The surface that the binder covers on the HIT domain-containing protein from Drosophila navojoa is a patchwork of helices and loops, where lysines lie among aromatic side chains. The binder is a helical miniprotein of 66 residues that meets this surface mainly through its second and third helices. Every structure and binding effect described here is computed, and none has been measured.

Target sequence: MTIDCRSNQLLKMSWQTGLIKTILDPANLIISTDIAVVIADKYPKARHHYLVLPKEDIGSIFQLNRTHLPLLEELHLLARNIIEVRGECFESFQIGFHAQPSMQRLHLHVISKDFVSDWLKTKKHWNSFNTSLFIPYEALYENLSKDDQIQRLPKARVEELLSKPLACNQCEFVAKNIPSLKEHLLQH

Starting binder sequence: MVRELINRIEDPEMRREVLDDLEELQENYPNASESEYAPFLFEDFEDAIFEYGLEDDFEELRRELR

This is the structural model for those sequences.
């Protein structure tokens, strides 16, 4: 398979191409089924951070409709499987999608709620997982069942959510900056 | 050196996003050297850096900063 220069559009969507390269290397695949794969996030934002991706070329949640509900169920089953294989508690994870995806391929985040990681460095990292920018799997599934599509957030709303104060996900603490938040998270 | 690499990103919206992340890293870690924050900037924008042909420059920077 030869990769060519066809992808001026991929260059304009540059945030997405690294994930495609990652899933093409079999050494990165923790689980591979006929229809989906599980990988570790290359830059994990918590002690455990996996991505579950369909093999079908689906760009984002905005391309989904009701016909994809069985696919989403398979992605979620793989999310449960990786948590079980790693000997972790399902309830210690949040499982969902970013409302403003920054990567080229649909991917389900499976991330532990501790958020203890050297790769957690910016307010954008935190708020992407800890505001309405993170859509829980169940909420997305229900929305597709009802509305047969997922609506994009306006850019101004995305920017507002990314700028929200650094509120801890586990208690009432609000950090003044990322280093303070990271120190606090270690106390849980 | 890192700003010079960022300035080579031709898409102005992406260039601004990378600069915003750089500014936040510098604000949060004001005494950090390039060796300490560049890997995280590379992590955030790896695909864009590769798409604009900057990956060798960042890999060299990463190696020098080990």
């Amino acid at each position: 398979m030869t990769i060519d220069c066809r992808s001026n559009q991929l260059l304009k969507m540059s945030w997405q191409t690294g994930l495609i390269k990652t899933i093409l290397d079999p050494a990165n695949l923790i689980i591979s089924t006929d229809i989906a794969v599980v990988i570790a996030d290359k830059y994990p934002k918590a002690r455990h951070h996996y991505l579950v991706l369909p093999k079908e070329d689906i760009g984002s949640i905005f391309q989904l409709n009701r016909t994809h509900l069985p696919l989403l169920e398979e992605l979620h089953l793989l999310a449960r499987n990786i948590i079980e294989v790693r000997g972790e508690c399902f309830e210690s994870f949040q499982i969902g999608f970013h409302a403003q995806p920054s990567m080229q391929r649909l991917h389900l985040h499976v991330i532990s709620k501790d958020f203890v990681s050297d790769w957690l460095k910016t307010k954008k990292h935190w708020n992407s997982f800890n505001t309405s920018l993170f859509i829980p799997y169940e909420a997305l599934y229900e929305n597709l069942s009802k509305d047969d599509q997922i609506q994009r957030l306006p850019k101004a709303r995305v920017e507002e959510l990314l700028s929200k104060p650094l509120a801890c996900n586990q208690c009432e603490f609000v950090a003044k900056n990322i280093p303070s938040l990271k120190e606090h998270l270690l106390q849980h | 050196m890192v700003r010079e690499l960022i300035n080579r990103i031709e898409d102005p919206e992406m260039r601004r996003e990378v600069l915003d992340d750089l500014e936040e890293l510098q604000e949060n870690y004001p005494n950090a050297s390039e060796s300490e924050y560049a890997p995280f900037l590379f992590e955030d924008f790896e695909d864009a850096i590769f798409e604009y042909g900057l990956e060798d420059d960042f890999e060299e920077l990463r190696r020098e900063l080990r």

Each variant is made from the baseline, meaning the best design so far, and is compared with it.

What happens when the starting binder takes E24L in helix 2, with E43I and F45V in helix 3?

Prediction: The modelled interface deteriorates severely, and no reliable pose emerges. In the baseline, binder Glu24 rests against target Thr122 and hydrogen-bonds to the Lys123 backbone. Binder Glu43 lies against target Tyr43 and Trp119 and forms a salt bridge with Lys45. Hydrocarbon side chains cannot replace these polar links. Binder Phe45 has no steady target contact but may support the fold, so any of the substitutions could contribute.

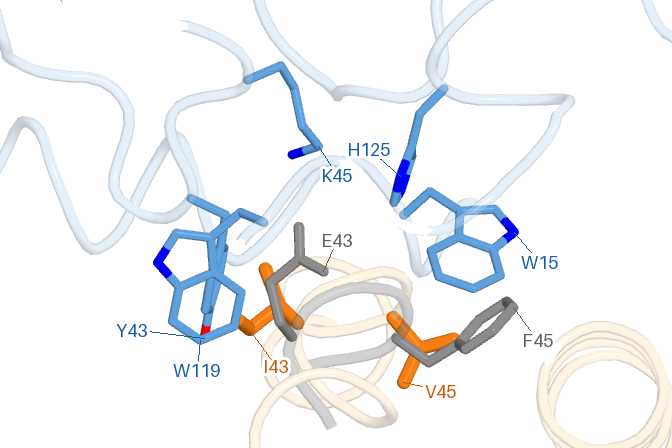
E43I and F45V are overlaid on the baseline pose, with old side chains gray, new ones orange, and target Trp15, Tyr43, Lys45, Trp119 and His125 blue. In every panel, a dashed line is a polar contact in that particular model; the text counts only contacts that most of the models share.

How does A48D, in helix 3, fare?

Prediction: It underperforms in silico. Neither alanine nor aspartate here touches the target steadily. Elsewhere, binder Glu43 gains a hydrogen bond to target His125, and binder Glu55 meets target Trp15, so the contacts do not explain the decline.

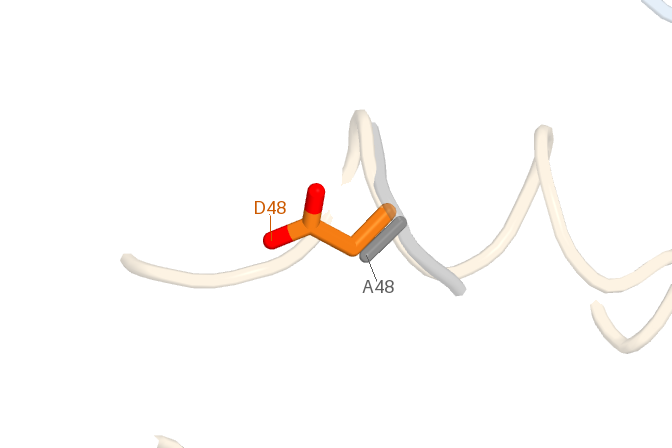
A48D is shown with the old binder laid onto the new pose and no target residue near enough to draw.

What follows from N28Y in helix 2, combined with E43D and E46D in helix 3?

Prediction: Predicted affinity falls steeply, and the binder cannot be placed with confidence. Binder Asn28 originally touches target Pro179, while binder Glu46 pairs with target Lys42 and hydrogen-bonds to target Tyr43. The aspartates keep their charge but may be too short for the glutamates' partners. The bulkier tyrosine could also be responsible.

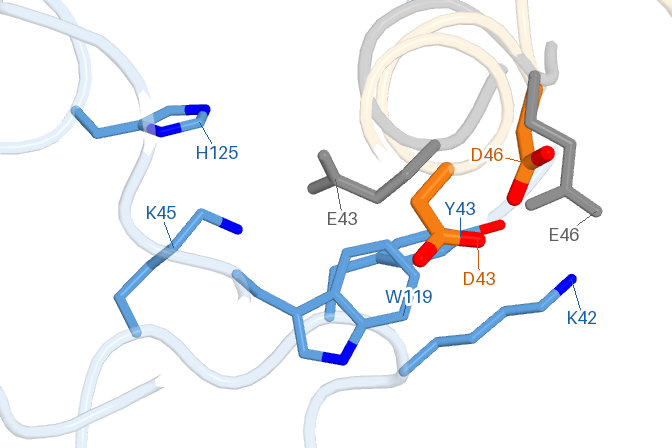
E43D and E46D are overlaid on the baseline pose beside target Lys42, Tyr43, Lys45, Trp119 and His125.

What does E43P do alone in helix 3?

Prediction: It is predicted to impair binding. Proline still touches target Tyr43, but the Trp119 contact and Lys45 salt bridge disappear and the pose shifts. Proline lacks both a charge and a backbone amide hydrogen, so in this background it may alter the helix as well as the pairing.

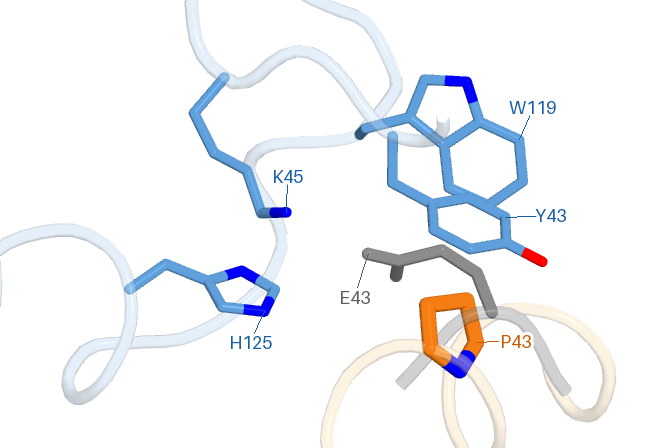
E43P appears with target Tyr43, Lys45, Trp119 and His125.

How does the binder respond to M14E in helix 2, plus E43L and E46N in helix 3?

Prediction: The calculation strongly disfavors this variant and finds no dependable pose. Binder Met14 has no steady target contact. The other substitutions remove the charges that face target Lys45 and Lys42, a plausible cause, though their effects cannot be separated.

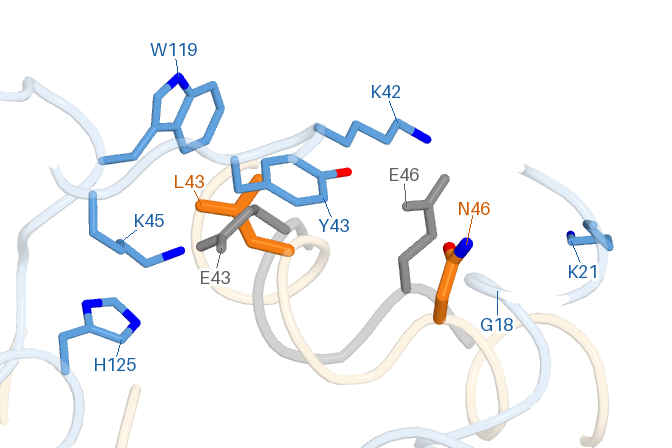
E43L and E46N are overlaid on the baseline pose near target residues including Lys42, Tyr43, Lys45 and Trp119.

What comes of D21N in helix 2, together with E43D and D47A in helix 3?

Prediction: The modelled interface deteriorates. Binder Asp21 has a salt bridge to target Lys124, whereas neutral Asn21 only grazes target Thr122. Binder Asp43 keeps target Tyr43 but loses Trp119 and Lys45. Binder Asp47 touches target Thr17 and hydrogen-bonds to the Gly18 backbone, while alanine merely brushes target Met103. The binder moves, bringing its Pro39 against target Trp119 and its Phe50 against target Thr17, which apparently does not make up for the lost polar links.

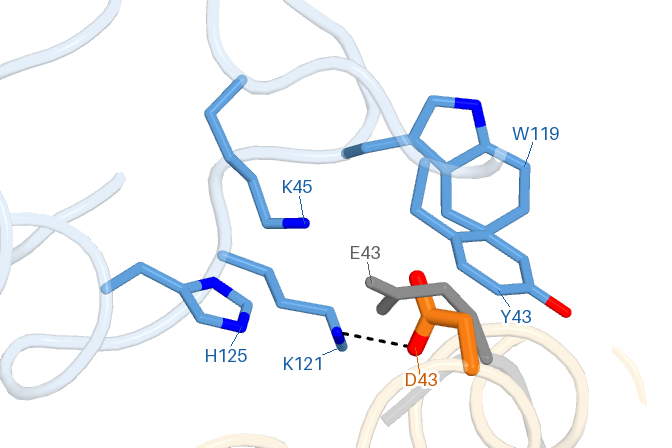
E43D appears with target Tyr43, Lys45, Trp119, Lys121 and His125.

What is the effect of E46M, in helix 3, by itself?

Prediction: Predicted affinity falls sharply, leaving the pose uncertain. Methionine has roughly the reach of glutamate but cannot reproduce its salt bridge to target Lys42, and is a poor hydrogen-bond partner for target Tyr43. This isolated change suggests that the starting interface depends on the carboxylate of binder Glu46.

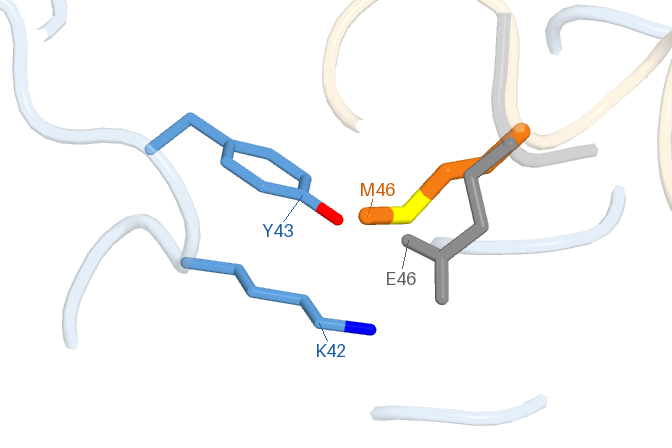
E46M is overlaid on the baseline pose beside target Lys42 and Tyr43.

What happens with A32Y in the loop before helix 3, and P39T and D47H within that helix?

Prediction: The combination is predicted to improve binding and becomes the baseline. Where alanine has no lasting contact, binder Tyr32 lies against target Lys121 and hydrogen-bonds to it. Binder Thr39 rests on target Trp119, which proline only grazes. Binder His47 exchanges the aspartate's contacts with target Thr17 and Gly18 for the ring of Trp15. Binder Glu43 and Asp44 both gain contact with target His125, while binder Glu46 loses its salt bridge to target Lys42. Fuller coverage of the tryptophans and Lys121 may explain the gain, but no single substitution can be credited.

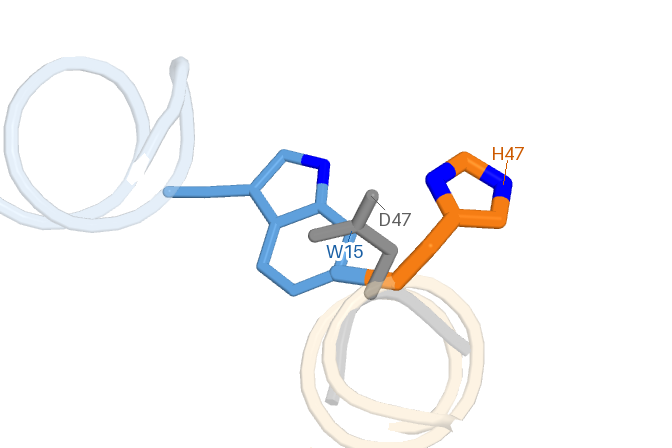
D47H is shown beside target Trp15, with the old binder laid onto the new pose.

What does E43P do in the baseline carrying Tyr32, Thr39 and His47?

Prediction: Predicted affinity rises, and the proline is carried forward. In this background, binder Glu43 touches target Tyr43, pairs with Lys45 and hydrogen-bonds to His125. Proline gives up the polar links but sets its nonpolar ring against both target Tyr43 and Trp119. In the starting binder the same substitution loses Trp119 and shifts the pose, so its value seems to depend on whether the surrounding residues hold it against both aromatic rings.

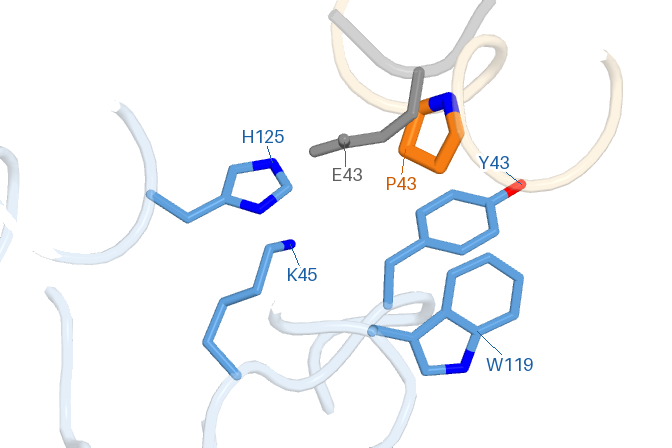
E43P is drawn among target Tyr43, Lys45, Trp119 and His125.

How do E10D in the first loop, E13D in helix 2 and E51D in helix 3 fare together?

Prediction: Predicted affinity is about level, and the baseline stays. Binder position 10 has no steady target contact with either side chain. Shortening binder Glu13 removes its salt bridge to target Lys155, and binder Asp51 just reaches target Ser14. The Lys155 pairing therefore looks dispensable, unless another substitution offsets its loss.

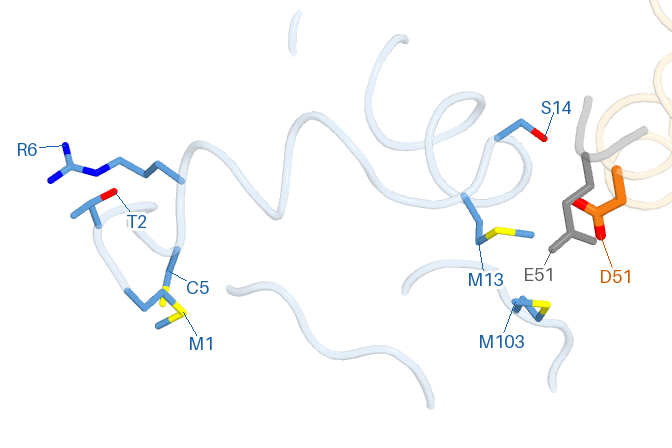
E51D appears near target residues including Met13, Ser14 and Met103.

What follows from L25Q in helix 2, with T39Y and D44L in helix 3?

Prediction: This variant underperforms in silico by a wide margin. Binder Gln25 still meets target Lys121, and binder Tyr39 still meets target Trp119. Binder Leu44, however, loses the aspartate's hydrogen bond and close contact with target His125. The pose changes, placing binder Phe42 against target Tyr43 and separating binder Asp21 from target Lys124. The lost polar links are a likely cause, although the larger tyrosine could also displace the binder.

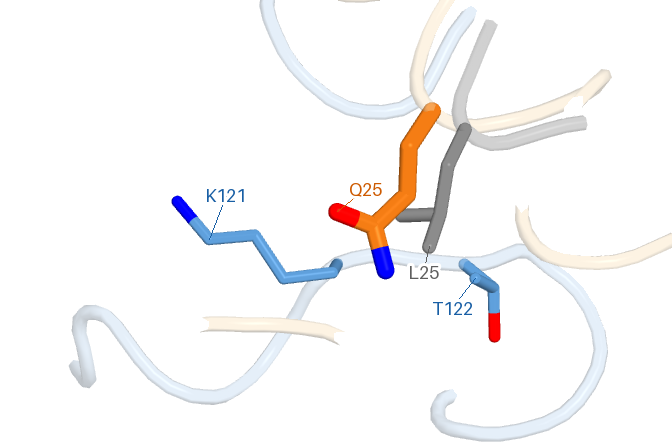
L25Q appears with target Lys121 and Thr122.

What is the effect of Y29F, in the loop after helix 2?

Prediction: It is predicted to impair binding severely, and no trustworthy pose remains. Binder Tyr29 lies against target Lys121 and Pro179. Phenylalanine keeps the ring and lacks only the hydroxyl, which suggests that this group matters. The baseline shows no steady hydrogen bond from it to the target, so the contacts leave the reason open.

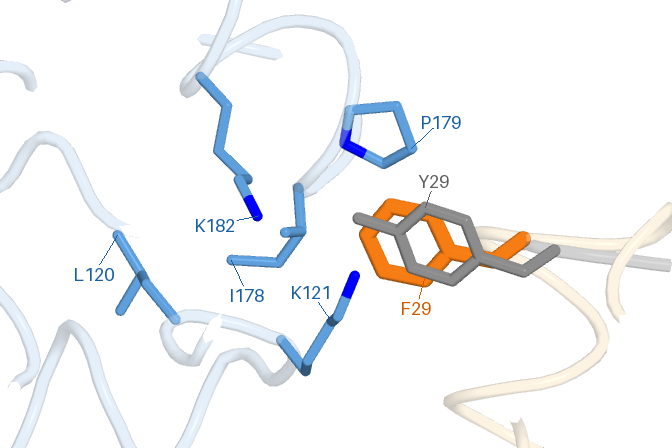
Y29F is overlaid on the baseline pose beside target Leu120, Lys121, Ile178, Pro179 and Lys182.

How does the binder respond to Y29G in that loop, plus E51D and Y52F in helix 3?

Prediction: The variant is heavily disfavored by the calculation, with its placement unresolved. Glycine removes the ring that covers target Lys121 and Pro179 and may loosen the loop. Binder Glu51 and Tyr52 have no lasting target contacts. Given the result for Y29F, position 29 is the likeliest cause, though it is not isolated here.

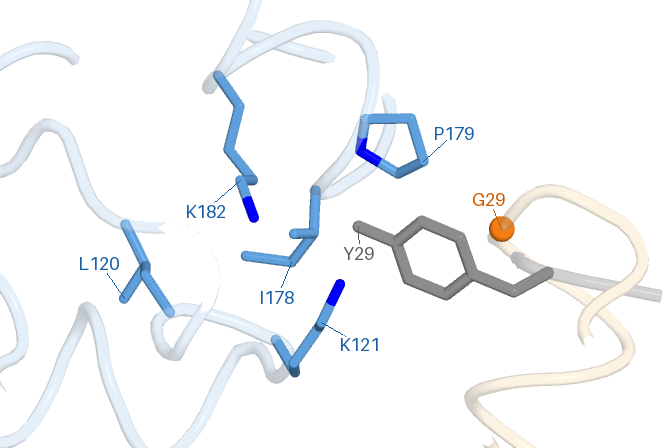
Y29G is overlaid on the baseline pose near target Leu120, Lys121, Ile178, Pro179 and Lys182.

What comes of E17R and E24I in helix 2, with G53N in the loop after helix 3?

Prediction: Predicted affinity falls greatly, and the model settles on no reliable pose. Binder Glu17 forms a salt bridge with target Lys124 in this baseline, so arginine would bring like charges together. Isoleucine cannot make the hydrogen bond between binder Glu24 and the backbone of target Lys123. Binder Gly53 has no steady target contact but may help the chain turn. Any of these could matter.

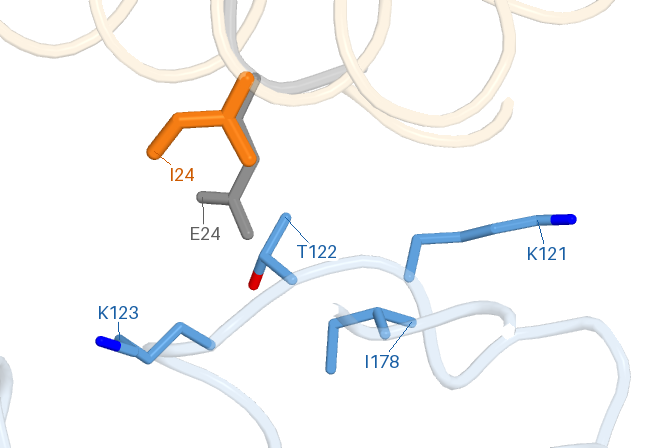
E24I is overlaid on the baseline pose beside target Lys121, Thr122, Lys123 and Ile178.

What happens with D11L in the first loop, and P43I and F50Q in helix 3?

Prediction: The modelled interface deteriorates. Binder position 11 stays clear of steady contact, and binder Ile43 touches target Tyr43 and Trp119 as proline does. Binder Phe50 covers target Ser14 and Trp15, whereas glutamine retains only Trp15. Binder Leu25 also parts from target Lys121, and binder Thr39 from target Trp119. The fit appears looser in several places, with no one substitution clearly responsible.

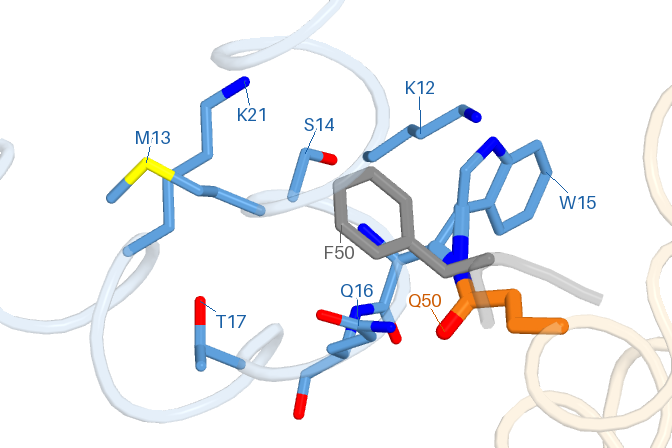
F50Q appears near target residues including Ser14, Trp15, Gln16 and Thr17.

How do F42M, D44H and Y52V, all in helix 3, fare?

Prediction: They underperform in silico. Binder position 42 only brushes target Tyr43 either way, and position 52 remains without a steady partner. Binder His44 loses the aspartate's hold on target His125, and the binder shifts, its Phe50 reaching target Gln16. As with D44L, replacing Asp44 accompanies a change of pose, which suggests an anchoring role, although neither variant tests it alone.

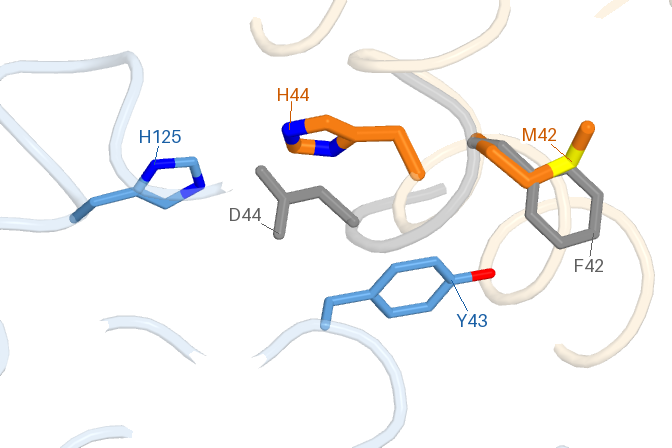
D44H and F42M appear with target Tyr43 and His125.

The best design overall carries A32Y, P39T, E43P and D47H. It far outperforms the starting binder in silico, and its interface is modelled with confidence.

Final binder sequence: MVRELINRIEDPEMRREVLDDLEELQENYPNYSESEYATFLFPDFEHAIFEYGLEDDFEELRRELR

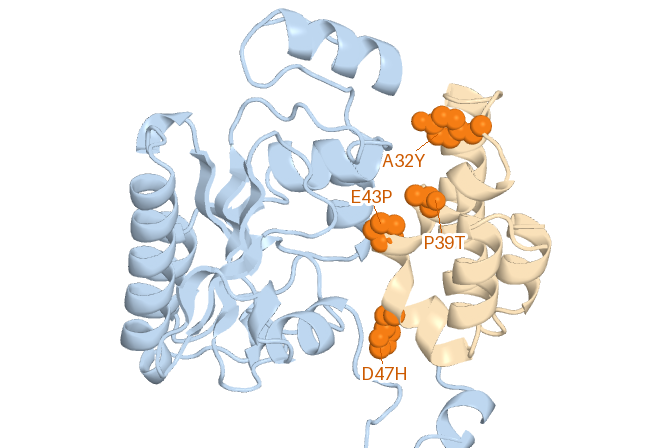
The whole final complex shows the target in pale blue and the binder in pale orange, with side chains that differ from the start as orange spheres.

The predictions favor a binder whose helix 2 presents acidic side chains: Glu17 and Asp21 toward target Lys124, and Glu24 toward target Thr122 and the Lys123 backbone. The pairing of binder Glu13 with target Lys155 seems less important. Target Lys121 is surrounded by binder Leu25, Tyr29, Tyr32 and Phe40, and at position 29 the calculation strongly prefers tyrosine even to phenylalanine.

Along helix 3, the predictions favor covering the target's aromatic rings. Binder Thr39 and Phe40 meet target Trp119, compact binder Pro43 meets both Trp119 and target Tyr43, and binder Phe50 meets target Trp15. Proline is favored only once Tyr32, Thr39 and His47 are present, although His47 keeps no steady target contact in the final model. Two binder acids complete this face, Asp44 hydrogen-bonding to target His125 and Glu46 to the backbone of target Gly18. The calculations argue against replacing Tyr29 or Glu46 and, less directly, against hydrocarbon side chains at binder positions 24 and 44, a positive charge facing target Lys124, or the loss of the ring at binder position 50.